Substitutions in a nanobody against a Bifidobacterium DUF2442 protein

The target, a DUF2442 domain-containing protein or possibly one domain of it: MWVTDAVALDGSHVALRFSDGHCGVLDMSPYMDDGVFKRLRDPNVFKTARAGVSTVEWDNGTIDVAPETAYAQAVPFGA

The starting binder, a 120-residue nanobody: QVQLQESGGGLVQAGGSLRLSCAASGSIDNLLMTGWYRQAPGKQRELVAAILDGGRKNYANSVKGRFTISRDNAANTVYLQMNSLKPEDTAVYYCNVLVLSDEGKFVLYWGQGTQVTVSS

Backbone model:
């Protein structure tokens, strides 16, 4: 299971598409007090969200989320 | 190509109400999400309310119970009813749509924004 597309929606939410066609919205605000994720509070960093090799990444891959975590935590779109 | 036009913004006293409209031109295929975001000066854009594919509605905690998002599919229009307005709701409000292209990629369209100003 891996992320195939990602786009920032606002300063804390990213839309994700996964290899099985599943789509959802991941809210990053619960993580932004921890370590490297504190940098995501900067909108210039957050807007760089993209699908990397296997997961969502920011800042040219210096910040990422485990694909299993992204899949589990993203709120699904309908269907 | 989707074009979005917001309307309904303005100046209102605290405690008042406004209704924002977002009209979309053209046919929208593969809609995943549509919603309202706002940006106050010096702050980042934030989600206010969204309707996801399948009809689920999502609200920011700061607006729950005061704002209601709705969609008129026949008119291809999304609304935001804003009641009990507070000065901290002052911002430019933007609507958007998120669609899935035929290649399986997200395409995100934004309106140009409408100003909402809430005075004490």

The site spans the target's strand residues Thr4 to Val7, Ala15 to Arg17, Cys23 and Val25, with loops around Leu9 and Phe77 and a helical patch at Pro43 and Asn44. The nanobody meets it with its CDR loops and part of its framework. Both chains are numbered sequentially, not by an antibody scheme.

All structures and outcomes here are computed, not measured. Each trial alters the parent, meaning the best design so far, and is compared with it.

1. The binder's Phe106, in CDR3, lies against target Asp5, Ala6, Val7, Ala15, Leu16, Arg17 and Cys23, and its backbone hydrogen-bonds to Asp5. Which is predicted to bind more tightly, the Phe106Pro variant or the parent? The parent, by a wide margin. The variant has no reliable pose. Proline lacks both the broad aromatic ring and a backbone NH, so it probably sacrifices the packing and may break the hydrogen bond too.

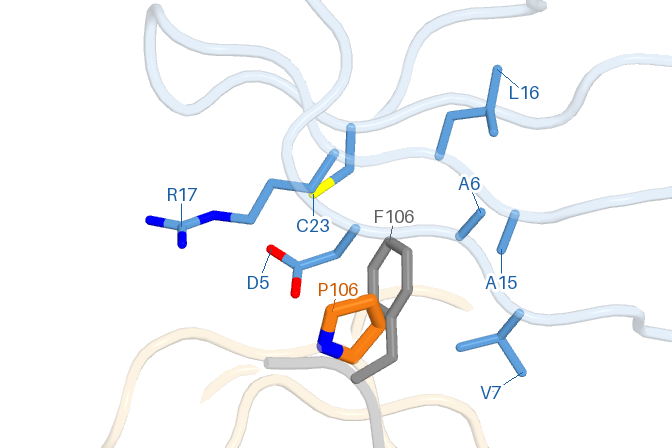
Phe106Pro beside target Asp5, Val7, Ala15 and Arg17, with the old side chain gray, the new one orange and target residues blue. These views use one predicted model apiece and draw its polar contacts as dashes; the description keeps to bonds found in a majority of the models.

2. The binder's Leu100, in CDR3, rests against target Arg17. In what direction, if any, would Leu100Arg move predicted binding? Downward, so the parent stays. Arg100 still touches Arg17 but brings a positive charge close to it, and repulsion is the likely cost. The binder's Lys105 also stops packing against target Asp5.

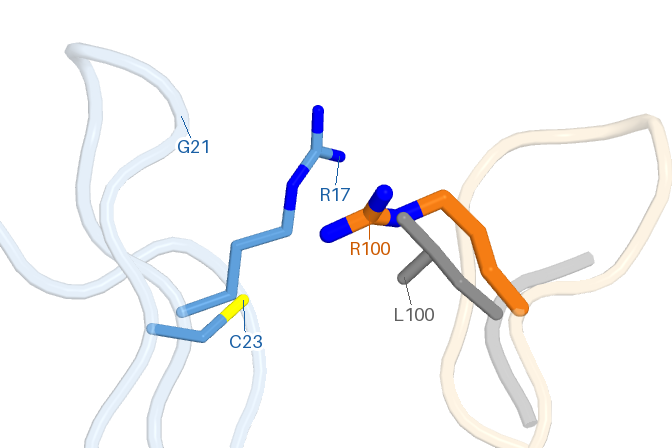
Leu100Arg with target Arg17, Gly21 and Cys23.

3. The binder's Leu98, in CDR3, touches the ring of target Phe77. What does Leu98Tyr do to modelled target engagement? It probably weakens it, and the parent is kept. Tyr98 meets target Val7 and Leu9 instead, the pose shifts, and the binder's Tyr37 loses target Leu9 and Asp10. The larger ring seems not to fit where leucine sits, and contacts gained elsewhere apparently do not compensate.

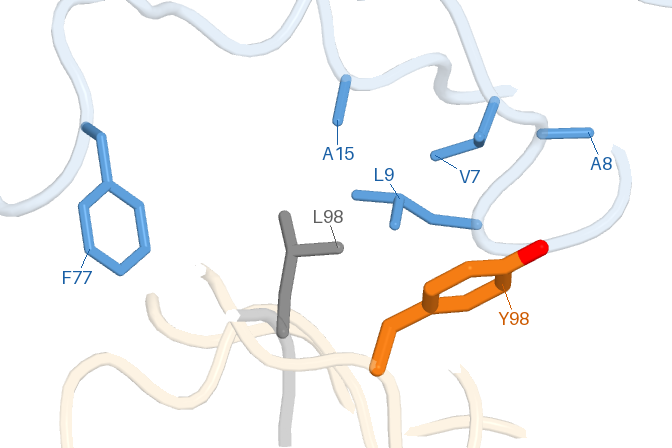
Leu98Tyr with target Val7, Leu9, Ala15 and Phe77.

4. The binder's Leu32, in CDR1, also touches target Phe77, while its Leu100 meets target Arg17. Is a variant with Leu32Gly and Leu100Tyr predicted to bind more strongly? No, it appears to bind far more weakly. Gly32 only grazes target Phe77 and Gly78, Tyr100 lies against target Cys23 instead of Arg17, and the binder's Phe106 loses target Ala6. Stripping nonpolar cover from Phe77 is a plausible cause, but the two substitutions cannot be judged separately.

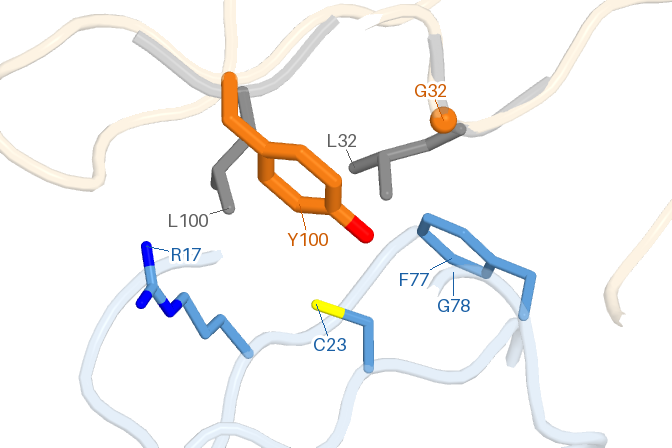
Leu32Gly and Leu100Tyr with target Arg17, Cys23, Phe77 and Gly78.

5. Phe106Tyr adds a hydroxyl to the binder ring that sits among target Val7, Ala15, Leu16 and Arg17. Is it worth synthesizing for tighter binding? No, it is predicted to bind much worse, and no dependable pose emerges. The likely explanation is a snug, largely nonpolar pocket that cannot comfortably take the extra polar group.

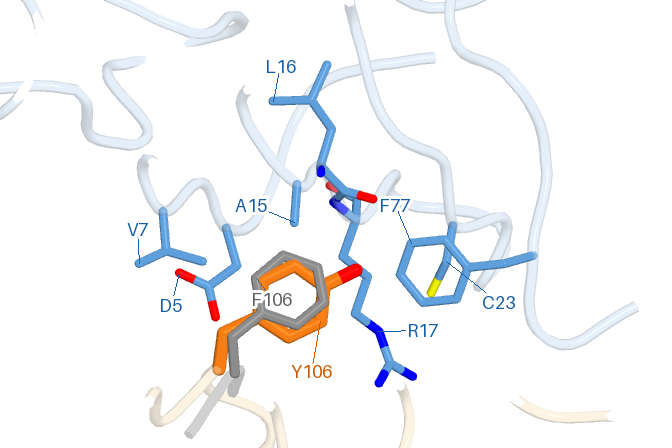
Phe106Tyr with target Val7, Ala15, Leu16, Arg17 and Cys23.

6. The binder's Thr34, in CDR1, makes no lasting contact with the target. Which is predicted to bind more tightly, the Thr34Met variant or the parent? The variant, which becomes the new parent. Met34 stays off the target too, but framework contacts change. The binder's Tyr37 gains a hydrogen bond to the backbone of target Leu9, its Leu47 trades a backbone hydrogen bond to target Asp10 for packing, and its Arg45 loses a backbone bond to target Gly11. The effect is presumably indirect, perhaps through packing inside the nanobody.

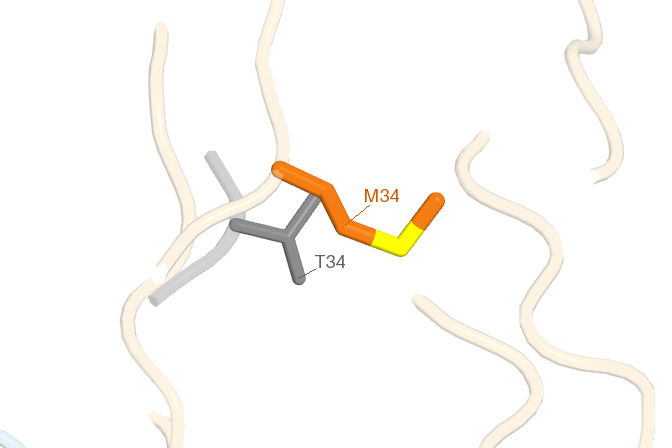
Thr34Met, with no target residue near enough to be drawn.

7. In this parent, the binder's Leu98 still touches target Phe77. Which way, if any, would Leu98Pro move predicted binding? Sharply downward, so Leu98 stays. Pro98 holds no steady contact, and the hydrogen bond from binder Tyr37 to target Leu9 disappears. Proline probably falls short of Phe77 and may distort the strand leading into CDR3.

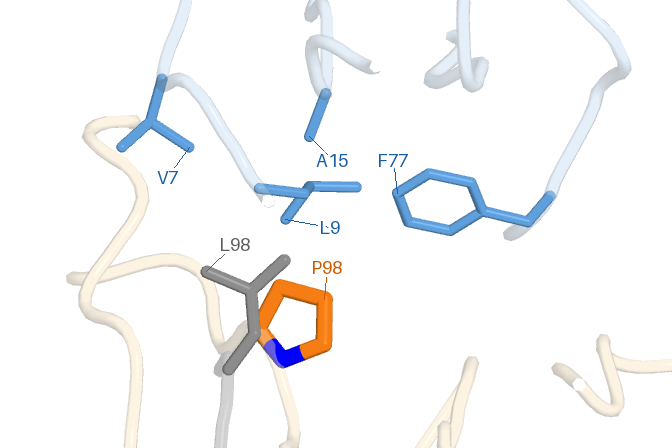
Leu98Pro with target Val7, Leu9, Ala15 and Phe77.

8. The binder's Asn58, in CDR2, hydrogen-bonds to target Asp10, and its Phe106 fills the pocket by target Val7 and Ala15. What follows for modelled engagement from Asn58Pro with Phe106Arg? Probably much weaker engagement, and the variant cannot be placed with confidence. Proline has no side-chain amide to offer Asp10, and Arg106 would bring a charge into the pocket near target Arg17. Either could account for the loss.

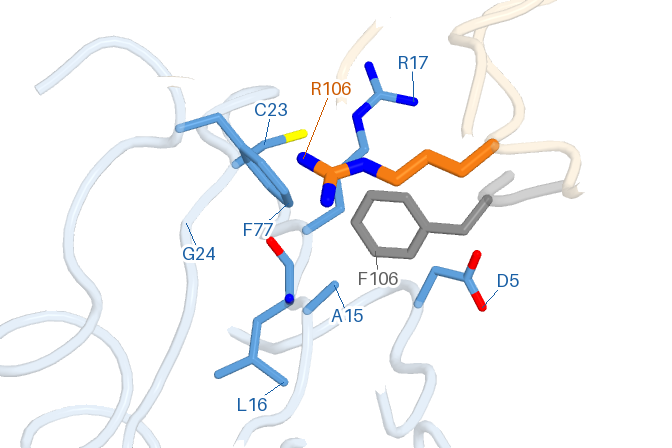
Phe106Arg near target Asp5, Ala15, Arg17 and Cys23, with the variant laid onto the parent's pose.

9. In the binder's CDR2, Leu52 leans on target Phe77, and Gly54 forms a backbone-to-backbone hydrogen bond with it. Is a variant with Leu52Ile and Gly54Arg predicted to bind more strongly? No, it appears to bind more weakly. Ile52 keeps the Phe77 contact, but Arg54 has no steady partner. The bond may depend on a backbone shape that glycine adopts easily, although neither substitution is tested alone.

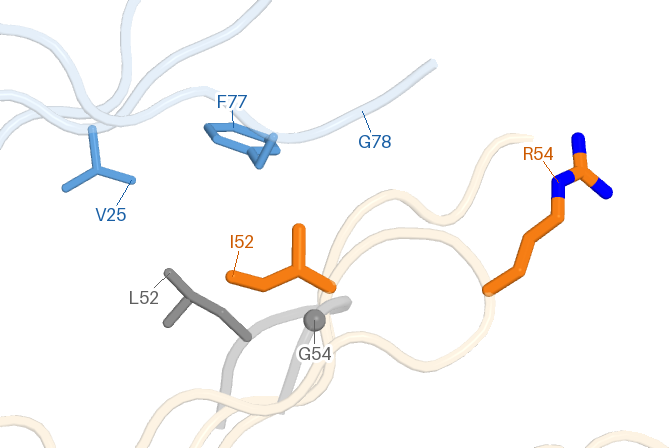
Leu52Ile and Gly54Arg with target Val25, Phe77 and Gly78.

10. In the binder's CDR3, Leu100 now touches target Arg17 and Cys23, while Asp102 has no steady contact. Is a variant with Leu100Val and Asp102Ser worth synthesizing for tighter binding? Likely yes: predicted binding improves, and both substitutions are carried forward. Val100 only brushes Arg17 and Cys23, Ser102 stays clear of the target, and the binder's Leu32 now reaches Cys23. A smaller residue at 100 may let the loops settle, or removing a negative charge may suit this acidic target. The trial cannot separate these.

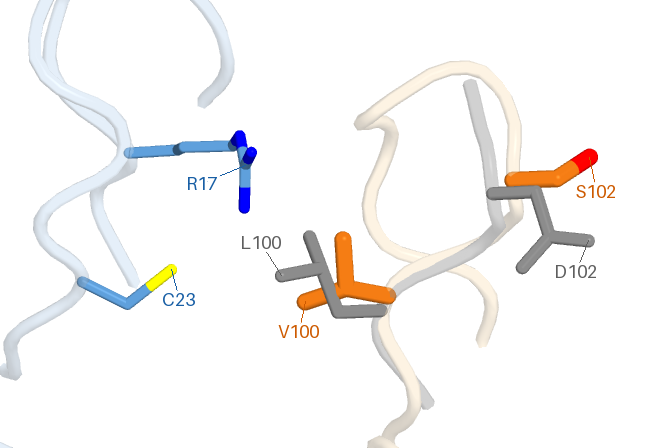
Leu100Val and Asp102Ser with target Arg17 and Cys23.

11. The binder's Leu32 now spans target Cys23 and Phe77, and its Gly54 still bonds to the Phe77 backbone. Which is predicted to bind more tightly, the parent or a variant with Leu32Ala and Gly54Arg? The parent, by far. Ala32 keeps Phe77 but loses Cys23, and Arg54 bonds to the backbone of target Gly78 instead of Phe77. The binder's Tyr37 and Gln44 also lose their hydrogen bonds to target Leu9 and Asn44. Reduced packing and an altered CDR2 backbone may both contribute.

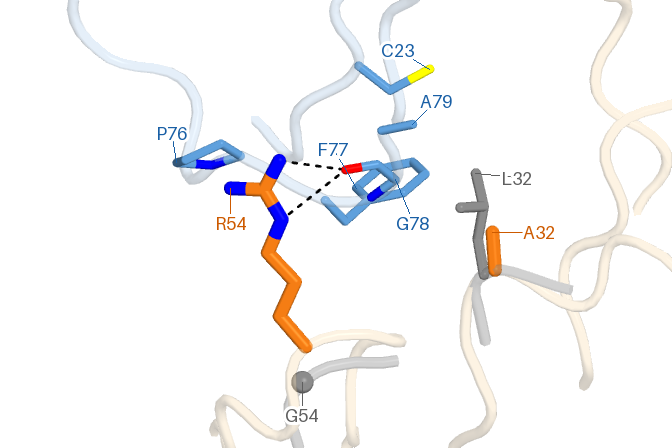
Leu32Ala and Gly54Arg with target Cys23, Phe77 and Gly78.

12. The binder's Leu52 lies against target Phe77. In what direction, if any, would Leu52Phe move predicted binding? In neither; it stays about level, and the parent is retained. Phe52 keeps Phe77 and also reaches target Val25. There seems to be room for a larger nonpolar group here, but little reward for it.

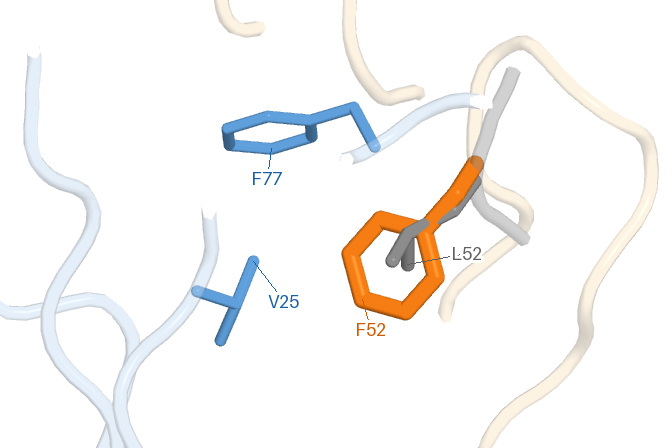
Leu52Phe with target Val25 and Phe77.

13. The binder's Leu108, in CDR3, by now only skims target Val7. What does Leu108Gln do to modelled engagement? It probably strengthens it, and this variant becomes the parent. Gln108 touches Val7 just as lightly, and the binder's Asp53 loses a contact with target Phe77. The contacts do not explain the gain, though a polar side chain may suit a position at the interface's edge.

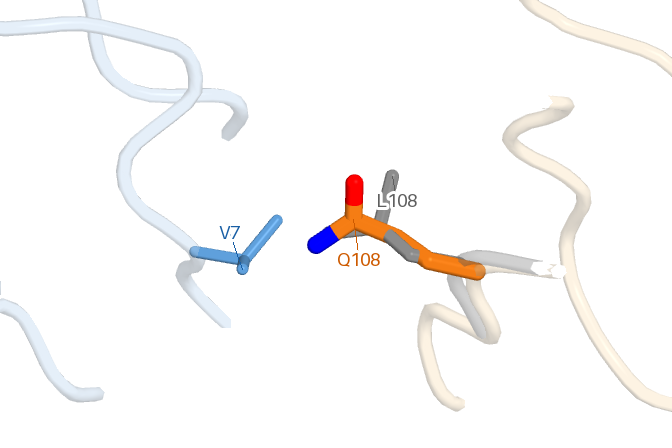
Leu108Gln with target Val7.

14. The binder's Leu32 covers target Cys23 and Phe77, and its Phe106 occupies the adjoining pocket. Is a variant with Leu32Glu and Phe106Tyr predicted to bind more strongly? No, it appears far weaker. Glu32 keeps only Phe77. Tyr106 retains the backbone bond to target Asp5, gains one to the backbone of target Leu16 and touches Phe77, but stops packing against Asp5, Ala6 and Cys23. Tyrosine's poor showing alone in trial 5 suggests it could suffice for the loss, though a charge beside Phe77 may add to it.

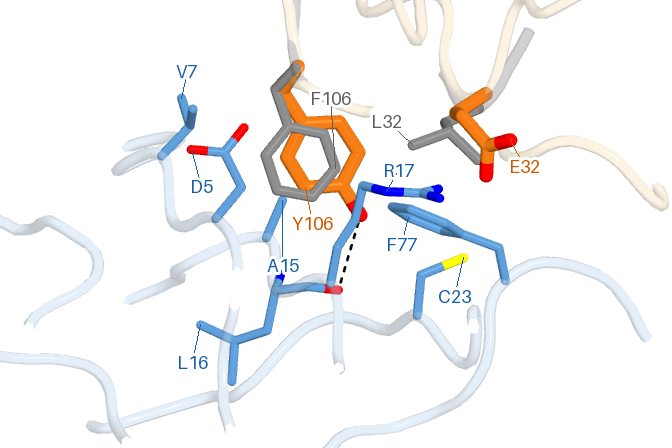
Leu32Glu and Phe106Tyr with target Asp5, Leu16, Cys23 and Phe77.

15. Phe106Lys puts a flexible, charged chain in place of the binder ring that stretches from target Asp5 to Cys23. Is it worth synthesizing for tighter binding? No, it is expected to bind much worse. The pose shifts, with Lys106 touching target Val7 and bonding to the backbones of target Ala6 and Ala49. The binder's Leu32 and Leu52 both lose target Phe77, which suggests that the ring at 106 helps position the whole nanobody.

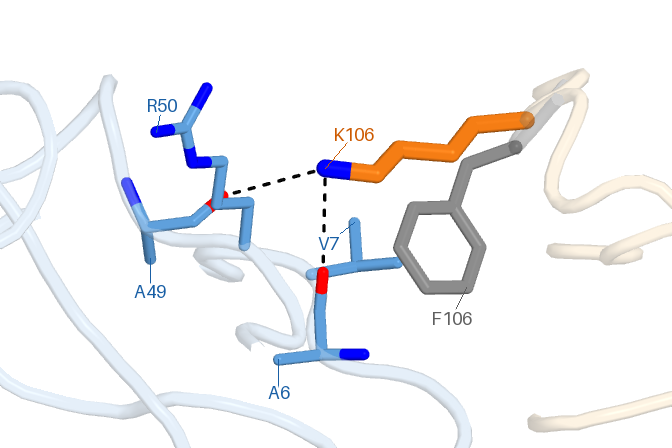
Phe106Lys near target Ala6, Val7, Ala49 and Arg50, with the parent laid onto the variant's pose.

16. Next to the pocket-filling Phe106, the binder's Lys105 hydrogen-bonds to the backbone of target Thr4 and lies along target Asp5. Which is predicted to bind more tightly, a variant with Lys105Tyr and Phe106Tyr or the parent? The parent, by a large margin. The pose moves, Tyr105 finds no steady contact, and Tyr106 touches only target Asp5, Ala6 and Val7, without the backbone bond. Losing a positive charge beside Asp5 may hurt, but Phe106Tyr obscures that effect.

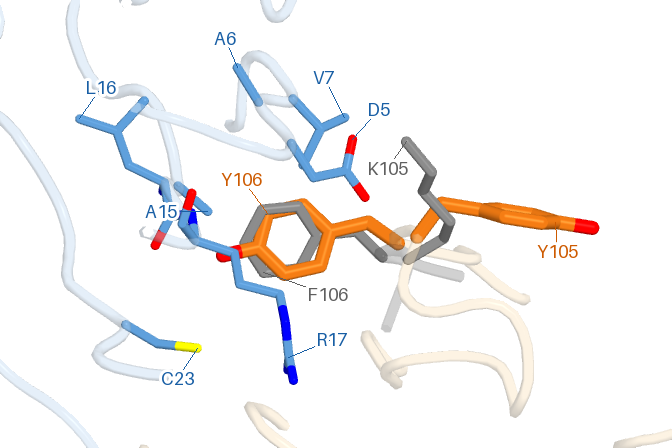
Lys105Tyr and Phe106Tyr with target Asp5, Ala6, Val7 and Arg17.

17. The binder's Leu98 remains against target Phe77. Which way, if any, would Leu98Gly move predicted binding? Steeply downward, with no trustworthy pose, so the parent stands. Removing the side chain probably leaves a cavity beside Phe77 and loosens the base of CDR3.

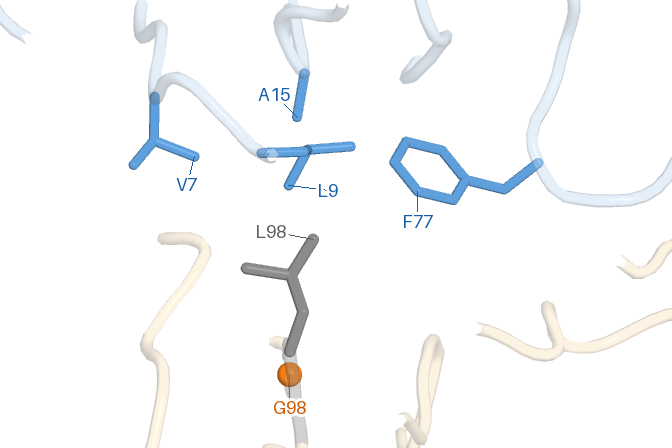
Leu98Gly near target Val7, Leu9, Ala15 and Phe77, with the variant laid onto the parent's pose.

The best design overall comes from trial 13 and carries Thr34Met, Leu100Val, Asp102Ser and Leu108Gln. It is predicted to bind far better than the start, with a confidently modelled interface.

Its sequence: QVQLQESGGGLVQAGGSLRLSCAASGSIDNLLMMGWYRQAPGKQRELVAAILDGGRKNYANSVKGRFTISRDNAANTVYLQMNSLKPEDTAVYYCNVLVVSSEGKFVQYWGQGTQVTVSS

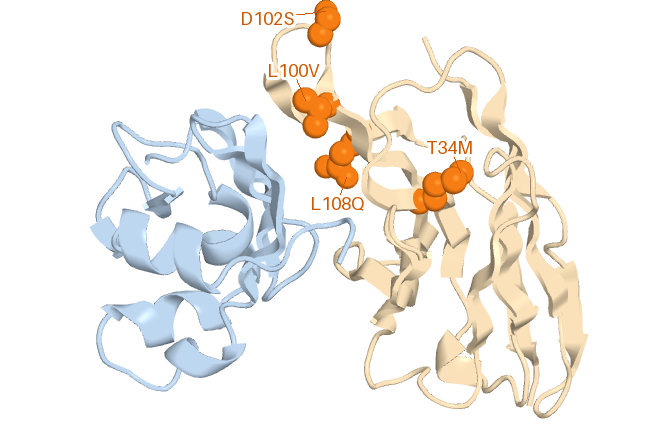
The final complex, with the target pale blue, the binder pale orange and the side chains that differ from the start as orange spheres.

The predictions favor a binder that fills the pocket formed by target Asp5 to Val7, Ala15 to Arg17 and Cys23 with phenylalanine at 106, backed by a backbone hydrogen bond to Asp5. They also favor nonpolar cover for target Phe77: leucine at binder 98, leucine or phenylalanine at 52, and probably leucine at 32, which is only ever changed alongside another position. Around this core, the best design has hydrogen bonds from binder Lys105, Tyr37 and Arg56 to the backbones of target Thr4, Leu9 and Pro76, respectively, and from binder Gln44 to target Asn44.

The predicted gains come from substitutions that touch the target lightly or not at all: methionine at 34, valine at 100 together with serine at 102, and glutamine at 108. The predictions argue against proline, tyrosine or a positive charge at 106, against tyrosine, proline or glycine at 98, and against arginine at 100, facing target Arg17. Less certainly, they also disfavor shrinking or charging binder Leu32 and replacing Gly54 with arginine.